User: A tryptophan stands out on a helix of my target, a Uma2 family endonuclease from Planctomycetota. What does a 71-residue minibinder need to bind the surface around it?

Target sequence: MSTRTMMTLEEFESVCERLGPCELVRGEVIELSPGGLEHSRITVNVAVVLSNWATETGLGRVLSGEAGIRVEADPPTVRGADAAYLSYQRWPKGRELIGFTTVVPELVVEILGKGQGWREMVEKCGEYLRMGVLRVWVIDPDTRRVHVFRPDAEPAAISETGQLCDEVVLPGFSCAVARLFED

Starting binder: MDRAQELAEELIEEFGDEFEEELDEIASDSELWDRYVEMVREYYEELDLDEDDAGEVVFKVVMIMLRRRRR

Modelled complex:
């Protein structure tokens, strides 16, 4: 990135489809590297298990593909989430999801990639929790663990031999952590 | 269980006041972050943590302390 590019949210919305992958971070356009293949495989795995559950229960829908989540209005910040679950209670079924309309998913999933550091993840987790996200999953492919952050409890880490479940946010959902890393 | 969280809890017990003074700046200041990563590597020298392992510990310290501050 040879030149810093600053934008308002309105400017970012008007040009974002013509830009390559990027986020808006406190008004600065930050270009994103293409995701690695392992990151992409894990992204699909988590989106599939969540989407299967969401479809079976009828409780909501899953967002992916660096879904633009407007986490802060001033200074404007839009993060590209790897995956997110947004209930029909928080956003009714059939209601349009237009641009970067402010939505508050119950769950946001971030998958660590090459070049993604823990420092950046502190900012993202804080932003999501402050805006009203109930769970943030940080998936670490190197250790094959899922870190679970929530506003009302200490962080937890679930090892590759454990199960992901959450009867409050994802009633009836259960998934072996190892499933997220399967080829 | 979660080794990074166990190490972070020990650091909070030993150095919580120091972390608290700079808690709002640690994530936004890369030089400050790097100093805390180095401190973790030095404090746990016998574990031979690499920068990513130590970074995870710093991450846990910050997230735990921010959570506790809000309560």
């Amino acid at each position: 990135m040879s030149t810093r590019t600053m934008m308002t949210l309105e400017e970012f919305e008007s040009v974002c489809e013509r830009l390559g992958p990027c986020e808006l971070v406190r008004g600065e356009v930050i270009e994103l590297s293409p995701g690695g293949l392992e990151h992409s495989r894990i992204t699909v795995n988590v989106a599939v298990v969540l989407s299967n559950w969401a479809t079976e229960t009828g409780l909501g829908r899953v967002l992916s593909g660096e879904a633009g989540i407007r986490v802060e209005a001033d200074p404007p910040t839009v993060r590209g989430a790897d995956a997110a679950y947004l209930s029909y209670q928080r956003w009714p079924k059939g209601r349009e999801l237009i641009g970067f309309t402010t939505v508050v998913p119950e769950l946001v999933v971030e998958i660590l990639g090459k070049g993604q550091g823990w420092r950046e993840m502190v900012e993202k987790c804080g932003e999501y929790l402050r805006m009203g996200v109930l769970r943030v999953w940080v998936i670490d492919p190197d250790t094959r663990r899922v870190h679970v952050f929530r506003p009302d409890a200490e962080p937890a880490a679930i090892s590759e031999t454990g199960q992901l479940c959450d009867e409050v946010v994802l009633p009836g959902f259960s998934c072996a952590v190892a499933r997220l890393f399967e080829d | 269980m979660d080794r990074a969280q166990e190490l972070a809890e020990e650091l909070i017990e030993e150095f919580g006041d120091e972390f608290e003074e700079e808690l709002d700046e640690i994530a936004s200041d890369s030089e400050l972050w790097d100093r805390y990563v180095e401190m973790v590597r030095e404090y746990y020298e016998e574990l031979d943590l690499d920068e990513d392992d130590a970074g995870e510990v710093v991450f846990k310290v910050v997230m735990i302390m921010l959570r506790r501050r809000r309560r």

Expert: The structures and outcomes discussed here are all computed predictions, not measurements. The binder lays its third helix across the target's Trp118 helix and the neighboring strands and loops. Each variant is made from, and compared with, the best design so far, called the baseline.

User: Is F59W bad news for binding?

Expert: Yes, it is predicted to be very bad news. Phe59, on the binder's third helix, nestles against the target's Trp118, Met121, Val122 and Phe149. With tryptophan there, the binder has no reliable placement, perhaps because the larger ring crowds this hydrophobic patch.

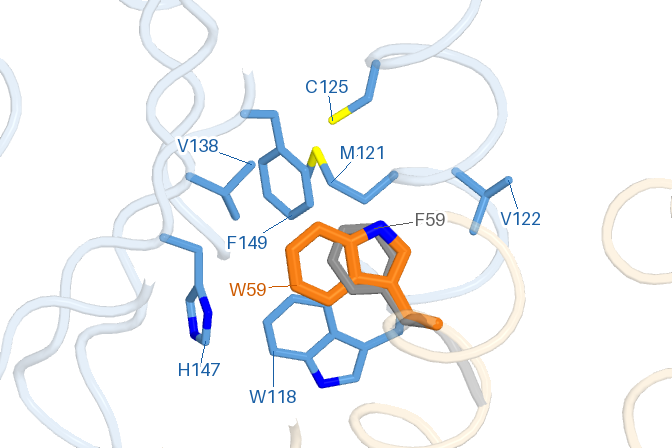
F59W is overlaid on the earlier pose near Trp118, Met121, Val122 and Phe149, with the old side chain gray, the new one orange and target residues blue. Each close-up shows one of several predicted models, with close polar atoms joined by dashes; the text counts only contacts that most of the models share.

User: Does the F59V variant still hold onto the target as well as before?

Expert: No, its predicted hold is far weaker, and its position is uncertain. Valine is hydrophobic too, but probably too short to cover the patch that phenylalanine spans.

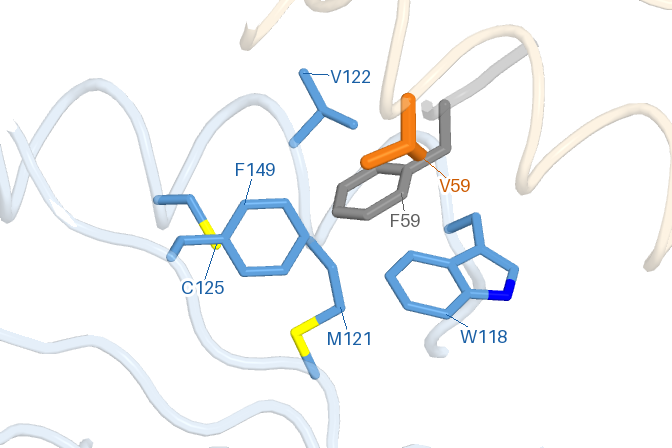
F59V is shown with the target's Trp118, Met121, Val122 and Phe149.

User: True or false: D2Q makes this a weaker binder.

Expert: True, it is predicted to be weaker. Asp2, in the binder's opening loop, rests against the target's Ala157, while the glutamine variant has no dependable docking. The negative charge or shorter length may matter, but that contact does not explain the loss.

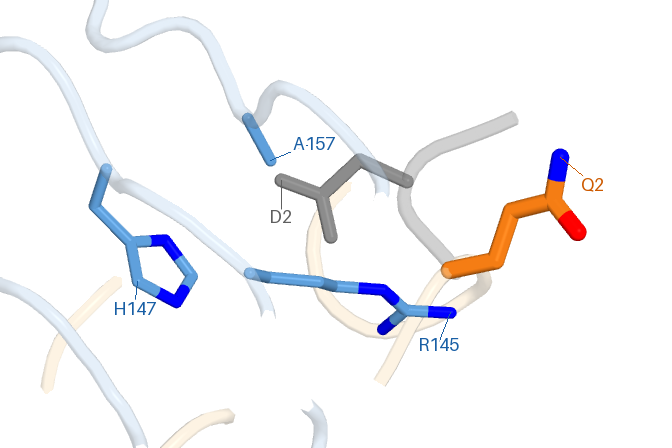
D2Q is shown with the target's Arg145, His147 and Ala157.

User: Good or bad for binding: E56P?

Expert: Bad, by prediction. The binder's Glu56 lies against the target's Trp118 and hydrogen-bonds to His147, though it sits near the like-charged Asp140. The variant settles into no clear arrangement. Proline cannot make that side-chain bond and may also distort the third helix.

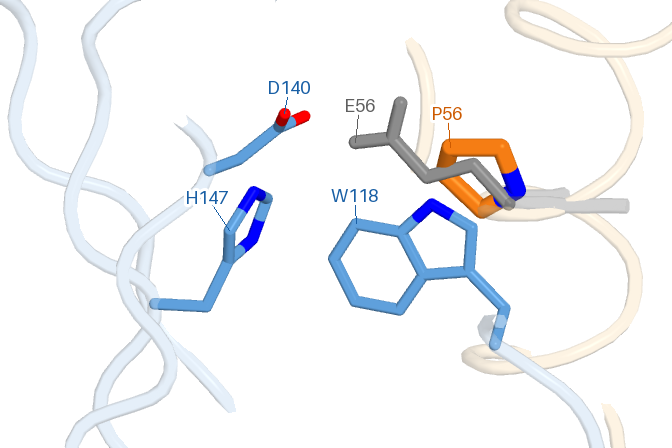
E56P is shown with the target's Trp118, Asp140 and His147.

User: Is I64K bad news for the binder?

Expert: Yes, predicted binding falls sharply. Ile64, on the third helix, touches the target's Pro155, and with lysine the complex becomes uncertain. A charged side chain is probably a poor partner for proline's nonpolar ring.

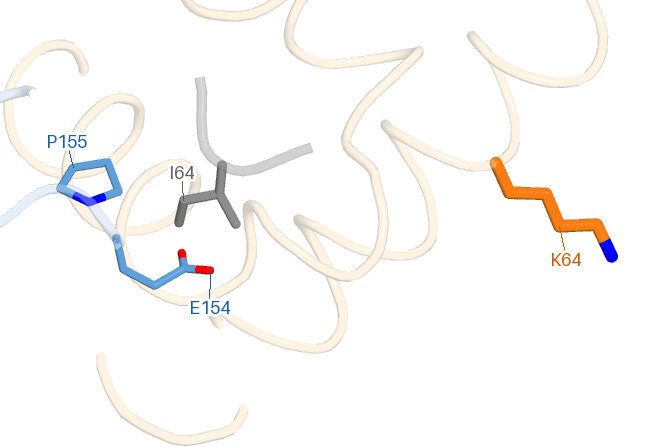
I64K is overlaid on the earlier pose beside the target's Glu154 and Pro155.

User: Does E56A+F59L hold on as well as the baseline?

Expert: No, it is expected to hold far less well, and it cannot be placed with confidence. It gives up both the glutamate that bonds to the target's His147 and the ring that meets Trp118, Met121, Val122 and Phe149. This variant alone cannot divide the blame.

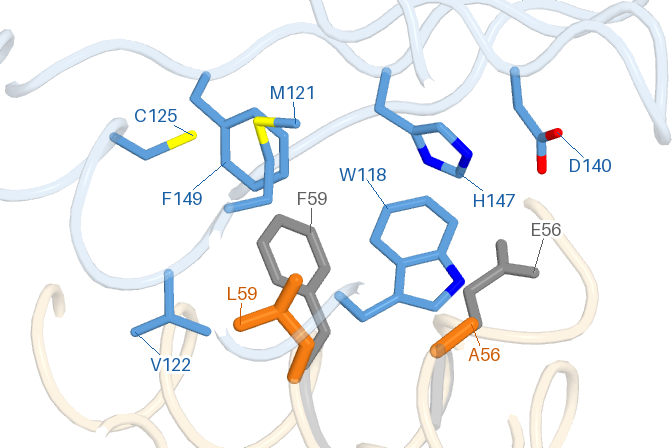
E56A+F59L is overlaid on the earlier pose near the target's Trp118, Met121, His147 and Phe149.

User: True or false: A27V weakens binding.

Expert: True, as modelled. Ala27, on the binder's first helix, touches the target's Val122, and its backbone hydrogen-bonds to Arg119. No trustworthy complex emerges with valine, whose branched side chain may fit poorly or suit the helix less.

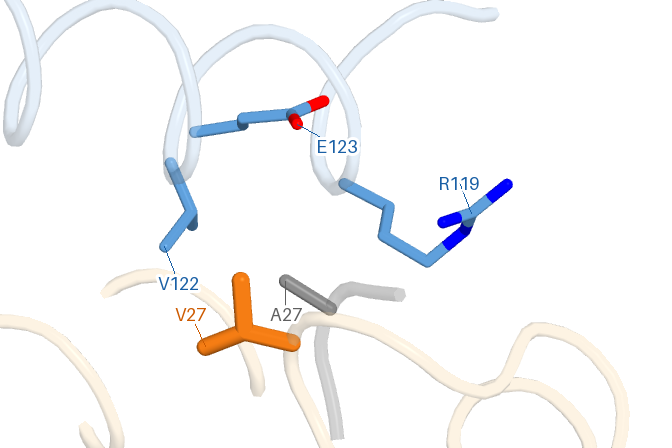
A27V is shown with the target's Arg119, Val122 and Glu123.

User: Good or bad for binding: A27D?

Expert: Bad, the prediction says, and the docking is again unresolved. Although the target's Arg119 offers a positive charge, aspartate would also sit near nonpolar Val122 and negative Glu123, which may outweigh any attraction.

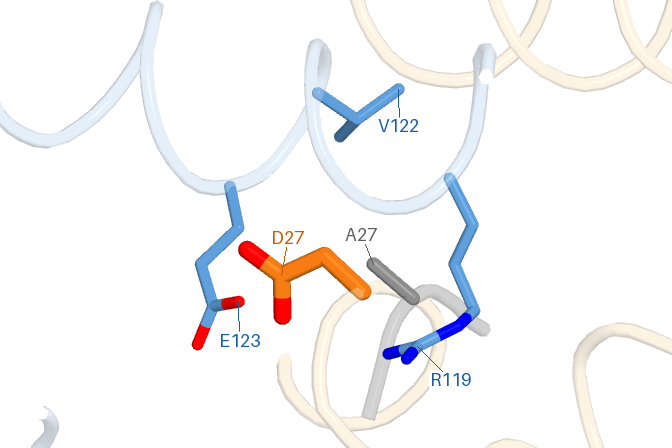
A27D is shown with the target's Arg119, Val122 and Glu123.

User: Is R67Y bad news for binding?

Expert: No, it is predicted to be good news, and R67Y joins the baseline. Arg67, late in the third helix, touches the target's Pro151 and Ala153 and hydrogen-bonds to the Ala153 backbone. Tyrosine instead lies along Asp152, Ala153 and Glu154, where its flat ring may fit the loop better. The binder's Arg70 also no longer sits close to the target's Arg130, possibly easing repulsion.

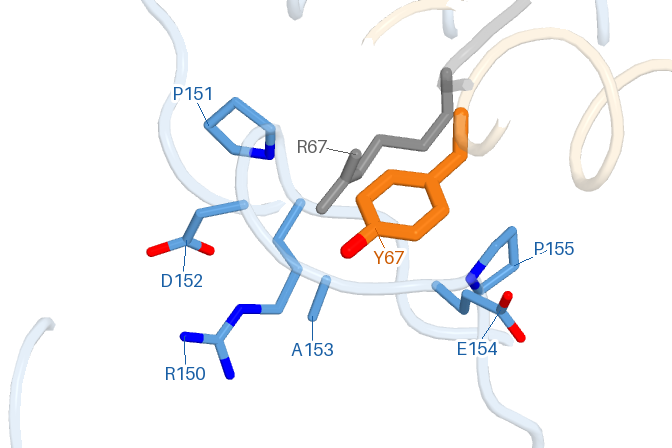
R67Y is shown with the target's loop from Arg150 to Pro155.

User: Does A27V+F59H hold on as well as this new baseline?

Expert: No, its computed hold is much weaker, with no settled placement. Valine at position 27, beside the target's Val122, is already unfavorable alone in the starting design. Histidine probably adds to the cost by bringing a polar ring to Phe59's hydrophobic patch, though its effect is not isolated.

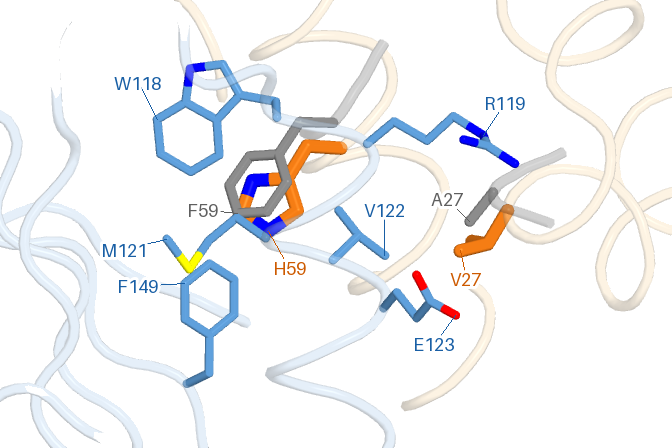
A27V+F59H is shown with the target's Trp118, Arg119, Val122 and Phe149.

User: True or false: F59L on its own makes a weaker binder.

Expert: True, predicted binding weakens. Leucine still reaches the target's Trp118, Val122 and Phe149, but misses Met121. Elsewhere, the binder's Lys60 loses its bond to His147 and its Met63 leaves Val122. New contacts, such as binder Ser30 against target Arg119, apparently do not compensate. Leucine seems to fill the patch less completely than phenylalanine.

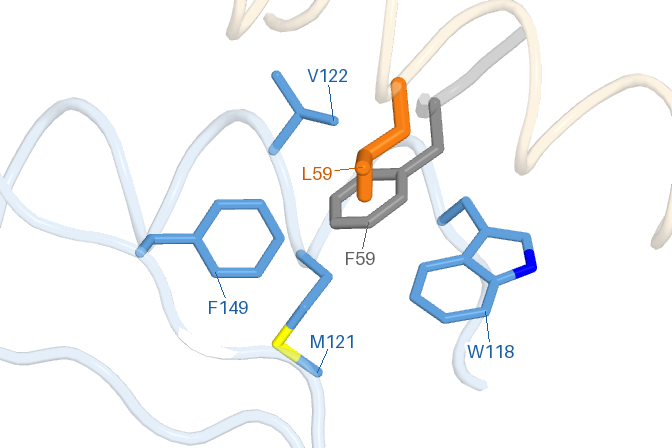
F59L is shown with the target's Trp118, Met121, Val122 and Phe149.

User: Good or bad for binding: A27S+K60Y?

Expert: Good, by prediction, so both substitutions join R67Y in the baseline. Ser27 keeps alanine's backbone bond to the target's Arg119 and its contact with Val122. Tyr60, on the third helix, hydrogen-bonds to the target's His147 as lysine does, and also presses against His147 and Pro155. That added packing is a plausible reason, but neither substitution is tested alone.

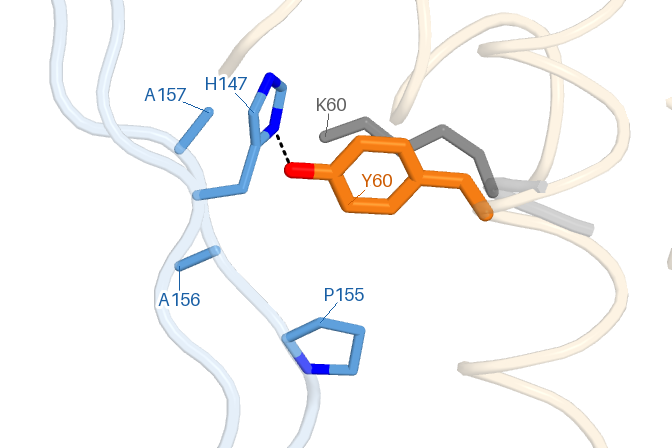
K60Y is shown with the target's His147, Pro155, Ala156 and Ala157.

User: Is E56D bad news for binding?

Expert: Yes, the predicted loss is large. In this baseline, the binder's Glu56 touches the target's Trp118, sits near Asp140 and forms a salt bridge with Arg145. Aspartate does all the same things, so the contacts do not explain the result. Its shorter reach or lower helix preference might.

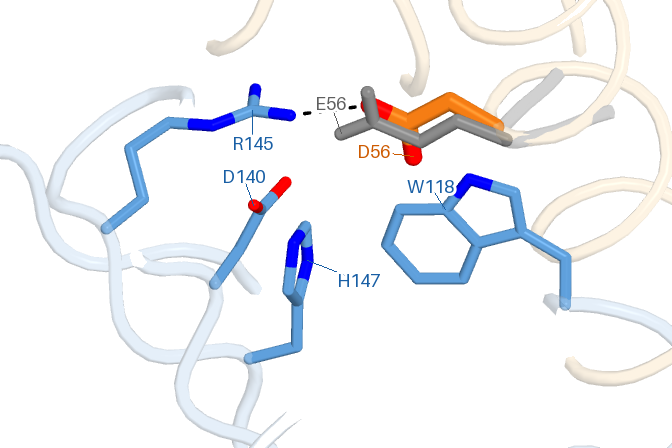
E56D is shown with the target's Trp118, Asp140, Arg145 and His147.

User: Does E56D+Y67R still hold on as well?

Expert: No, it is modelled as far weaker, without a convincing docked structure. It shortens the side chain that pairs with the target's Arg145 and removes the tyrosine lying along Asp152 to Glu154. Earlier comparisons disfavor each change separately, so both may contribute.

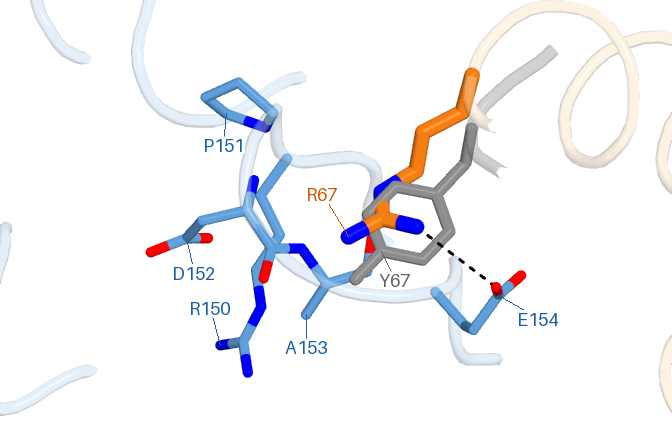
Y67R is shown with the target's loop from Arg150 to Glu154.

User: True or false: D2A makes the binder weaker.

Expert: False; predicted binding barely shifts, and the baseline keeps Asp2. Here that residue forms a salt bridge with the target's Arg145 and touches Ala157, whereas alanine makes no lasting contact. Those interactions seem dispensable in this baseline, so lost charge alone is a doubtful explanation for D2Q.

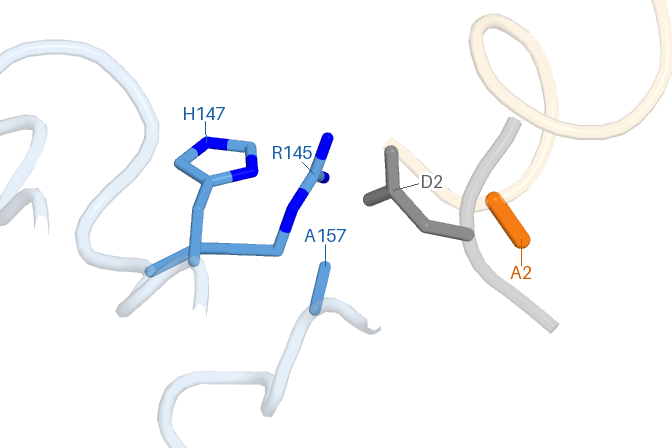
D2A is shown with the target's Arg145, His147 and Ala157.

User: Good or bad for binding: Q5W+I64A?

Expert: Bad, as computed. Gln5, on the binder's first helix, hydrogen-bonds to the backbone of the target's Pro155, while tryptophan only grazes Glu154 and Pro155. Ala64 still meets Pro155, but with a smaller side chain. The binder's Glu56 also loses its salt bridge to Arg145, although its Glu9 is no longer near the like-charged Glu154. Either substitution could be responsible.

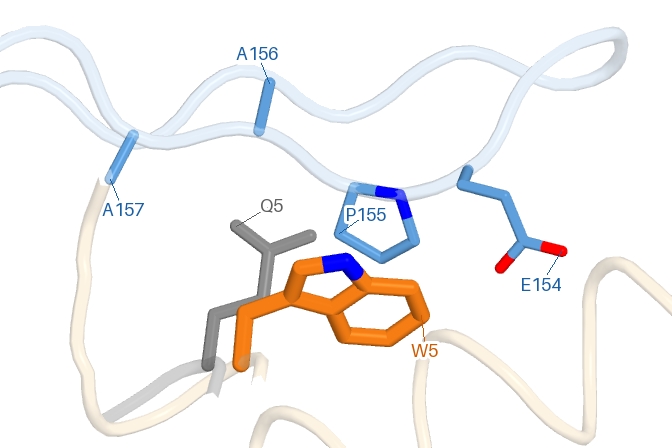
Q5W is shown with the target's Glu154, Pro155, Ala156 and Ala157.

User: Is Y67I bad news for binding?

Expert: No, the prediction is good news, and Ile67 enters the baseline. Where tyrosine lies along the target's Asp152, Ala153 and Glu154, isoleucine tucks against Leu129, Phe149 and Pro155. It probably helps by extending the hydrophobic center of the interface. The binder also gains contacts from Tyr60 to Phe149 and from Ser27 to Glu123, plus a hydrogen bond from Asp52 to Trp118.

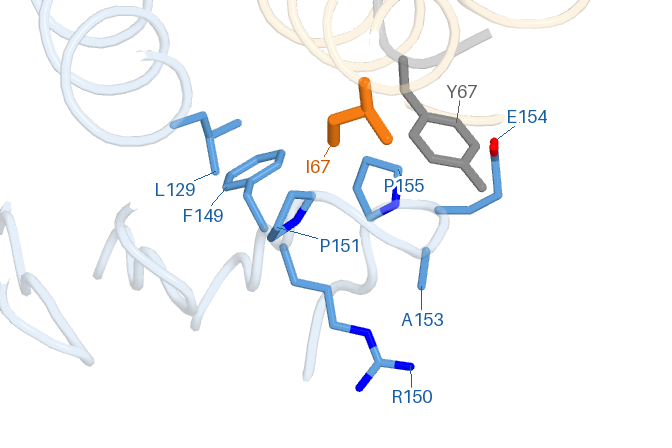
Y67I is shown with the target's Leu129, Phe149, Ala153, Glu154 and Pro155.

User: Which design is best overall?

Expert: The one carrying A27S+K60Y+R67I, which is predicted to bind far better than the start and has a confidently modelled interface.

Final binder: MDRAQELAEELIEEFGDEFEEELDEISSDSELWDRYVEMVREYYEELDLDEDDAGEVVFYVVMIMLIRRRR

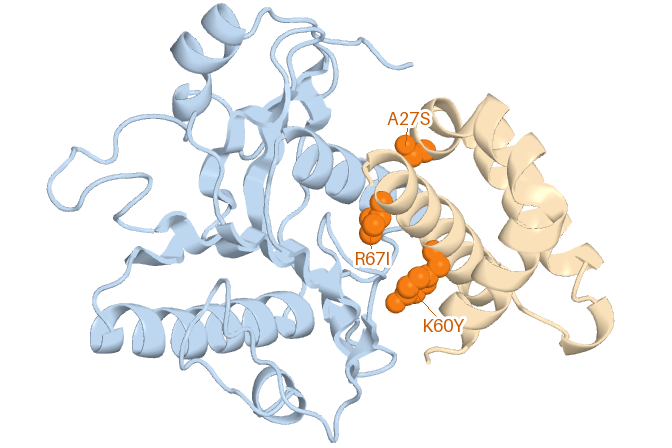
The whole final complex is shown with the target pale blue, the binder pale orange and the side chains that differ from the start as orange spheres.

User: What does this target want from a binder?

Expert: The predictions favor a helix with a well-fitted hydrophobic face. At its center, the binder's Phe59 covers the target's Trp118, Met121, Val122 and Phe149, flanked by binder Trp33, Val62 and Met63, which no variant tests. Isoleucine is favored at position 64, against the target's Pro155, and at position 67, where it also reaches Leu129 and Phe149. Around that core, the predictions favor glutamate at position 56, near the target's Trp118 and Arg145, and the pairing of a small serine at 27 with a tyrosine at 60 that both packs and hydrogen-bonds.

They argue against larger or smaller replacements for Phe59, proline or aspartate at 56, lysine at 64, valine or aspartate at 27, and glutamine at 2. Keeping the same chemical class is not enough here, since even F59L and E56D weaken predicted binding.